# Tuning a nanobody against a DUF1360 domain-containing protein

The target is a DUF1360 domain-containing protein from the bacterial family Pseudonocardiaceae, and its sequence here may cover just one domain.

Target sequence: MKLETAIRAAGAAARLTRLVALDSLLDVPRSKVEIWANTRKHGENYSAEQAENDPHPIAKLITCTWCSGFWVSAAVAASAHAFGDRRMWKVAADAFGLSFLASVLVNRTND

Starting nanobody (VHH) sequence: QVQLQESGGGLVQAGGSLRLSCAASGSGIFPLLMGWYRQAPGKQRELVAHSYSDGRTNYADSVKGRFTISRDNAKNTVYLQMNSLKPEDTAVYYCNALAYYGGGPYRAYWGQGTQVTVSS

Both chains are numbered sequentially, without an antibody numbering scheme. The structures here are models, and every effect on binding is predicted from them rather than measured.

The site on the target includes a helical stretch bearing D27, V28, R30, S31, E34, I35 and T39, a loop from E44 to S47, and the helical residues A48, E49, E52 and T63. The nanobody's CDR1 loop lays F30 and L32 against the first stretch, while CDR2 hydrogen-bonds to the target loop. Binder L33, L98 and A108 surround target A48, and Y100 and Y106 of CDR3 both reach target E34 and T63.

Each variant carries swaps made in the parent, meaning the best nanobody so far.

## Variant 1: L32V and L33R

Both swaps are in CDR1, where L32 rests against target S31 and E34, and L33 against target A48. The modelled interface is about as good as before, so the parent stays.

V32 touches target S31 and I35, and R33 hydrogen-bonds to the backbone of target Y46. Binder Y52 loses its own bond to that backbone, so gains and losses may simply cancel.

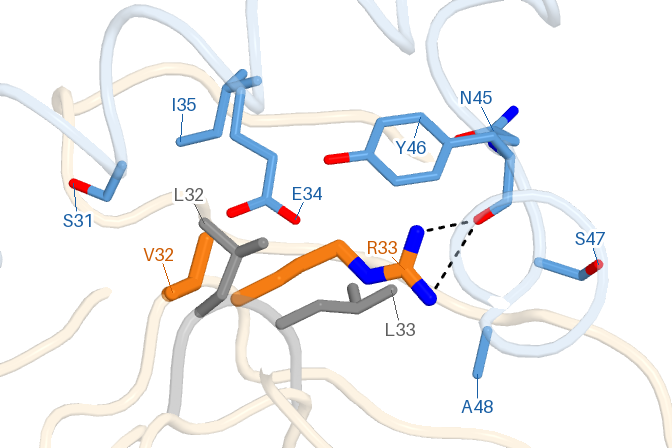
L32V and L33R near target S31, I35, Y46 and A48, with old side chains in gray, new ones in orange and target residues in blue. The close-ups each come from a single predicted structure, whose polar contacts are dashed; some don't hold up in repeat predictions, and the text doesn't count them.

## Variant 2: L98V

This swap shortens L98, a CDR3 residue that leans on target A48. The variant is expected to be a much weaker binder and is dropped.

No reliable bound arrangement emerges, so there are no new contacts to inspect. Valine is still hydrophobic, but it may be too short to reach a side chain as small as alanine.

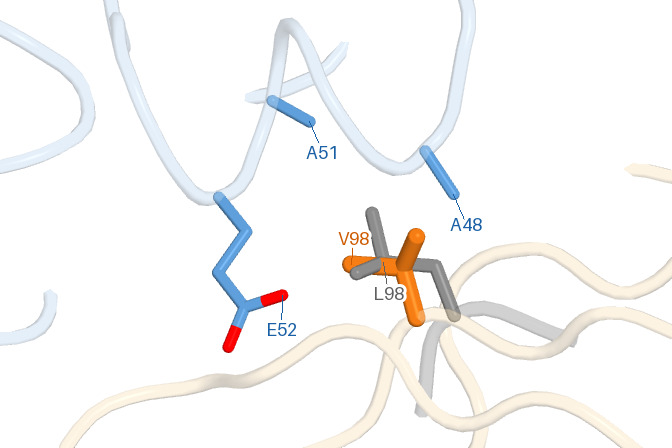
L98V beside target A48, A51 and E52.

## Variant 3: Y100F and G104E

In CDR3, Y100 lies against target R30 and T63 and hydrogen-bonds to E34, while G104 only grazes target L22. The modelled interface improves, and both swaps enter the parent.

Lacking the hydroxyl, F100 gives up the hydrogen bond, but it keeps target R30 and T63 and adds D27 and S31. E104 remains at the fringe. A better-seated ring is the likelier explanation, although the pair does not separate the two effects.

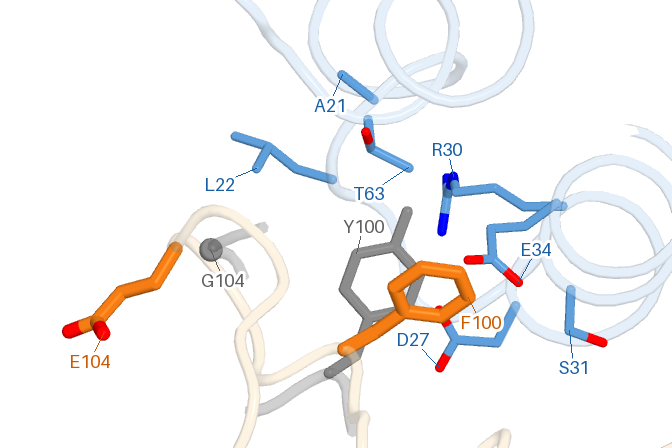
Y100F and G104E with target L22, D27, R30, S31, E34 and T63.

## Variant 4: L32V

In the current parent, L32 of CDR1 touches only target E34. With valine there, the nanobody is expected to be a stronger binder, and it becomes the parent.

V32 sits against target S31 and I35, one helical turn apart, where a compact branched side chain seems to fit well. CDR2 also adjusts: H50 replaces N58 in bonding to target N45, and R56 gains a bond to the backbone of target E44. Since L32V helps alone, its benefit in variant 1 may have been offset by L33R, or it may depend on the newer CDR3.

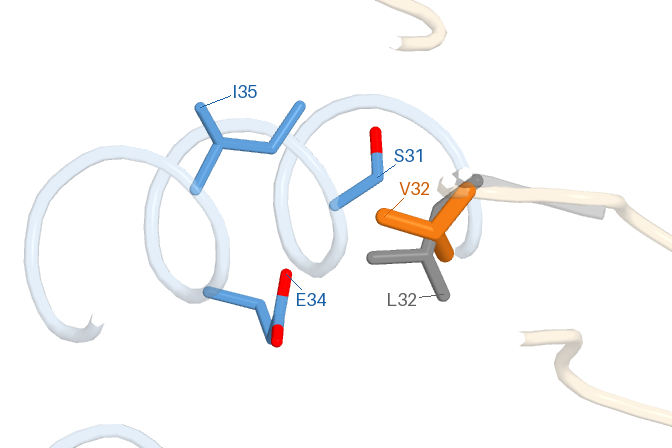
L32V against target S31, E34 and I35.

## Variant 5: L33D and G103R

L33 of CDR1 now contacts target S47 and A48, and G103 of CDR3 brushes target R18 and L22. With charges at both positions, the modelled interface deteriorates sharply, and neither swap is kept.

The nanobody cannot be placed with confidence. Aspartate is costly to strip of water and probably suits the spot beside target A48 poorly. R103 might also be repelled by target R18.

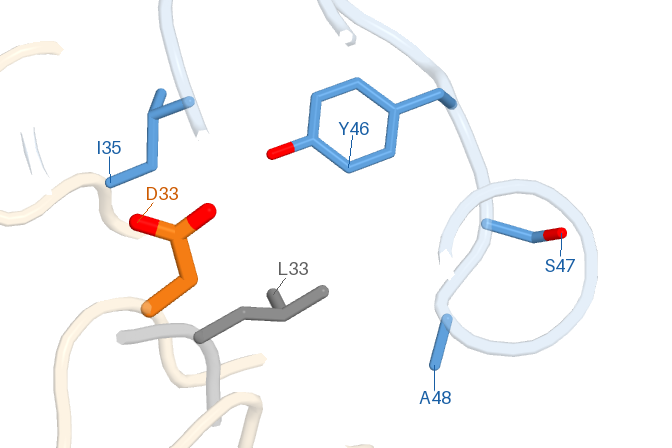
L33D near target Y46, S47 and A48.

## Variant 6: F30I and R56S

The F30 ring in CDR1 covers target D27, V28 and S31. R56 in CDR2 hydrogen-bonds to target T39 and the E44 backbone. A far weaker binder is expected from this pair, so the parent stands.

No trustworthy complex results. Isoleucine lacks the ring's broad face and serine lacks arginine's reach, so either loss could be responsible.

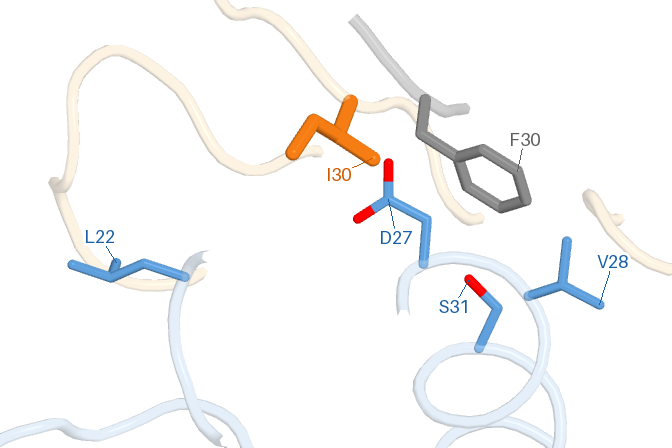
F30I beside target D27, V28 and S31.

## Variant 7: A97D

A97, at the base of CDR3, makes only glancing contact with target A48. Aspartate here causes the modelled interface to deteriorate badly, and alanine is retained.

The binding geometry becomes uncertain, which so slight a contact does not explain. This position commonly faces into the nanobody, so a charge may disturb the support for CDR3.

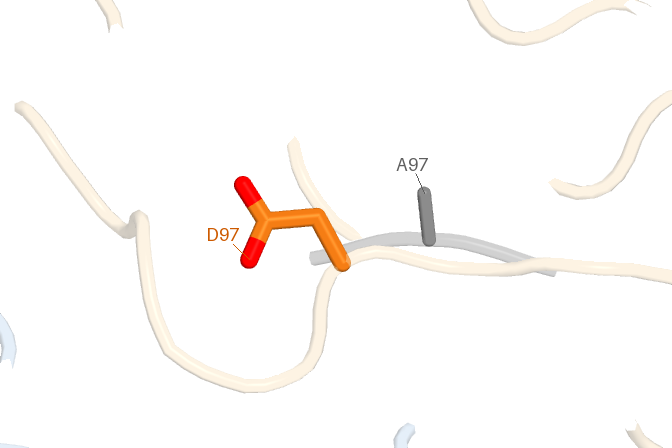
A97D, with no target residue near enough to be drawn.

## Variant 8: F30W and L33W

Two CDR1 side chains grow: F30, which lies over target D27, V28 and S31, and L33, which meets target S47 and A48. This nanobody is expected to be a much weaker binder and is set aside.

It finds no convincing position on the target. Tryptophan offers more surface but needs room, and one or both sites may be too tight.

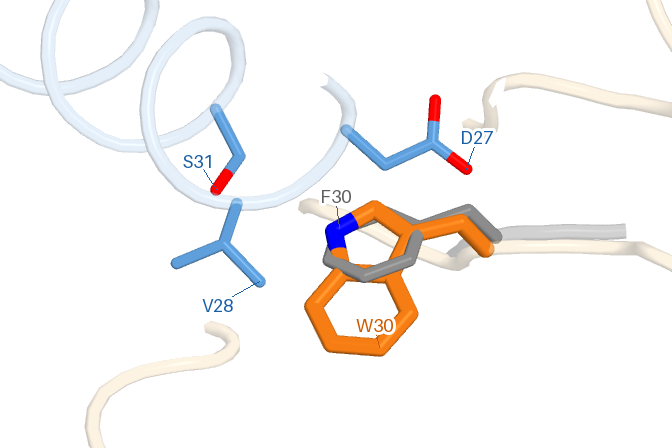
F30W with target D27, V28 and S31.

## Variant 9: V32L and F100Y

V32 touches target S31 and I35, and F100 touches target D27, R30, S31 and T63. Reverting both leaves G104E as the only difference from the start. The modelled interface deteriorates greatly, so the parent keeps V32 and F100.

L32 contacts target E34 and I35, while Y100 scarcely reaches target T63 and does not recover its original hydrogen bond. This suggests that G104E alone does not account for the earlier gains.

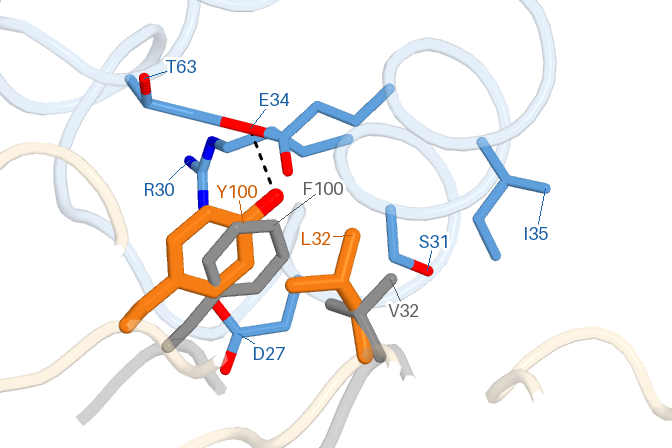
F100Y and V32L among target D27, R30, S31, E34, I35 and T63.

## Variant 10: F30I and H50E

F30 spans target D27, V28 and S31. H50 in CDR2 hydrogen-bonds to target N45 and nestles against N45 and S47. The prediction is for a far weaker binder, and both swaps are discarded.

With no dependable complex, the cause is open. Glutamate may fit the target loop poorly, but F30I also appears in variant 6, which casts suspicion on losing the ring.

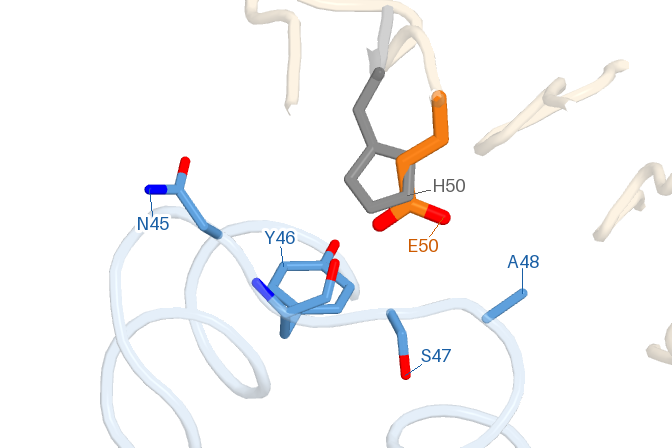
H50E beside target N45, Y46, S47 and A48.

## Variant 11: F30V and S53N

These positions share target S31: F30 covers it along with D27 and V28, and S53 of CDR2 hydrogen-bonds to it. The modelled interface deteriorates severely, leaving the parent unchanged.

The model settles on no clear binding mode. Valine probably covers too little of the helix, though the longer asparagine could also spoil the serine's hydrogen bond.

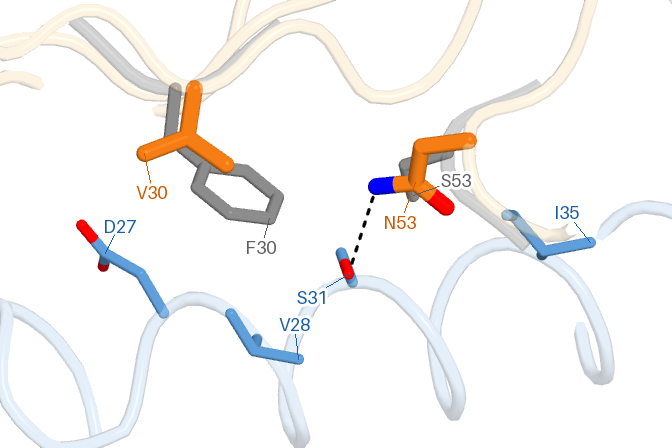
F30V and S53N near target D27, V28, S31 and I35.

## Variant 12: G103A and Y106R

In CDR3, G103 skims target R18 and L22. Y106 rests on target A51 and T63 and hydrogen-bonds to the A51 backbone. Predicted binding is essentially unchanged, and the parent stays.

R106 forms a salt bridge with target E34 and still touches T63, but it also approaches the positive target R30. Meanwhile, binder F100 loses target D27, R30 and S31, and A103 stays peripheral. Repulsion and lost packing may use up whatever the salt bridge gains.

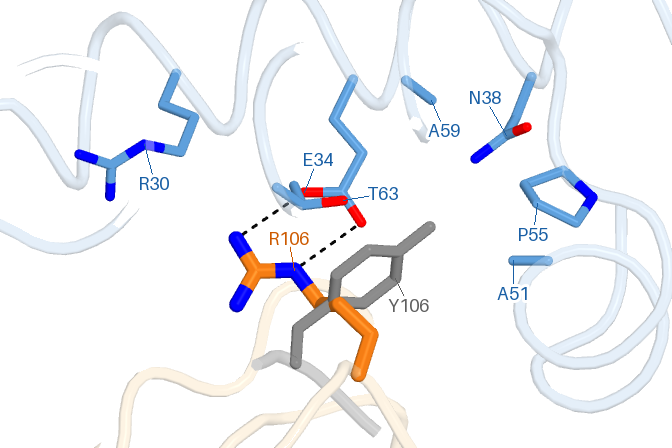
Y106R with target R30, E34, A51 and T63.

## Variant 13: F30G and F100E

Both phenylalanines touch target D27 and S31, with F30 also on target V28 and F100 on target R30 and T63. Without these rings, the nanobody is expected to be a much weaker binder, and it is not carried forward.

G30 makes no lasting contact, and E100 only brushes target T63, forming no salt bridge with R30. The loss of packing along the helix is the likely cause.

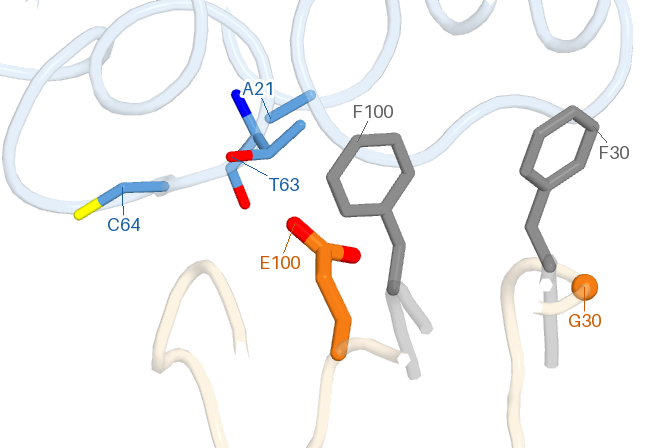
F100E and F30G, with the old binder overlaid on the new pose and target A21, T63 and C64 drawn.

## Variant 14: N58H and L98D

N58 of CDR2 bonds to the backbone of target E44 and touches N45. L98 of CDR3 sits on target A48 and A51. The modelled interface deteriorates steeply, so the parent is retained.

No bound structure is credible enough to read. A carboxylate facing alanine methyl groups is a plausible culprit, but H58 may contribute.

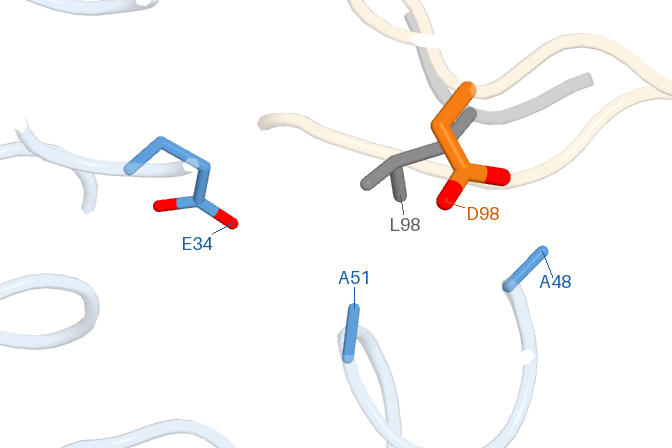
L98D near target E34, A48 and A51.

## Variant 15: Y52N and L98W

Y52 of CDR2 lies against target Y46 and hydrogen-bonds to its backbone, while L98 contacts target A48 and A51. The result is expected to be a far weaker binder, and it is dropped.

Its placement on the target is unresolved. Tryptophan may crowd the alanines, and asparagine would offer target Y46 less surface than tyrosine does.

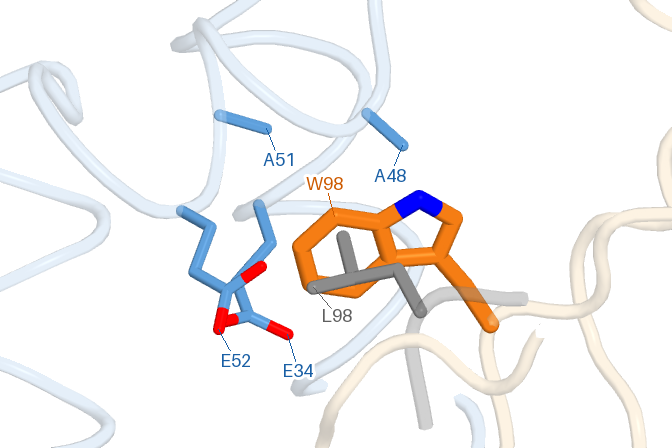
L98W beside target E34, A48, A51 and E52.

## Variant 16: S53R and F100R

S53 hydrogen-bonds to target S31, and F100 lies across target D27, R30, S31 and T63. With arginine at both positions, the modelled interface improves, and this variant becomes the parent.

R53 only grazes target S31 and I35. R100 keeps contact with target T63 and hydrogen-bonds to the backbones of target A21 and T63, despite the nearby positive charge of target R30. Arginine can donate bonds to backbone carbonyls, as phenylalanine and glutamate cannot, which may outweigh the repulsion. Neither swap is tested alone, so the credit belongs to the pair.

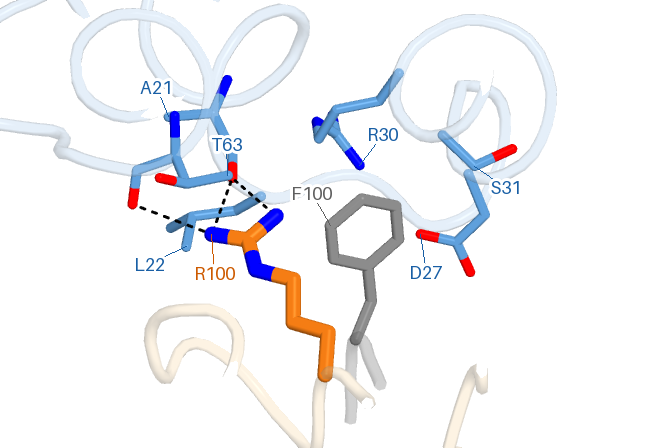
F100R with target A21, D27, R30, S31 and T63.

## The resulting design

Variant 16 is the best overall, differing from the start by L32V, S53R, Y100R and G104E. It is expected to be a much stronger binder than the starting nanobody, although confidence in its modelled interface is only moderate.

Final sequence: QVQLQESGGGLVQAGGSLRLSCAASGSGIFPVLMGWYRQAPGKQRELVAHSYRDGRTNYADSVKGRFTISRDNAKNTVYLQMNSLKPEDTAVYYCNALARYGGEPYRAYWGQGTQVTVSS

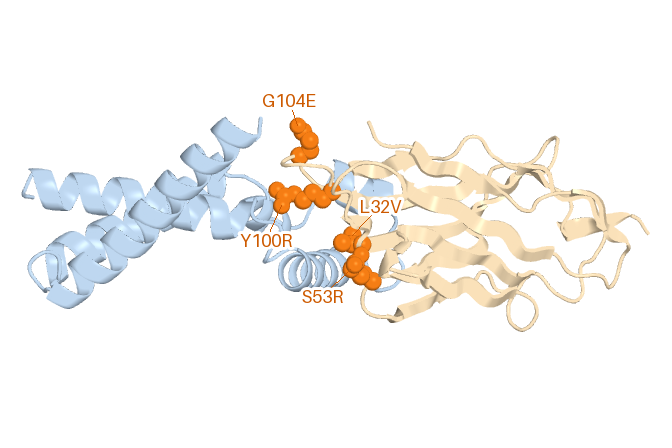
The whole final complex, with the target in pale blue, the binder in pale orange and side chains that differ from the start as orange spheres.

## What this target wants from a binder

Along the target helix from D27 to I35, the predictions favor phenylalanine at binder position 30 and a compact valine at 32. Every variant replacing F30 fares much worse, though each carries a second swap. Around target A48 and A51, they favor medium-sized hydrophobic side chains, with leucine at binder position 98 and, less certainly, at 33.

At the target loop, the best model keeps hydrogen bonds from binder H50, Y52, R56 and N58, none of which is changed alone. Binder A108 and W110 bond to target E52 and E49, respectively, and remain untested. At binder position 100, the favored designs offer either a phenylalanine that packs or, together with R53, an arginine that reaches the target backbone.

The predictions argue against shortening binder L98 or placing aspartate at 97. Paired swaps also caution against acidic residues at binder positions 33, 50, 98 and 100, and against tryptophan at 30, 33 and 98.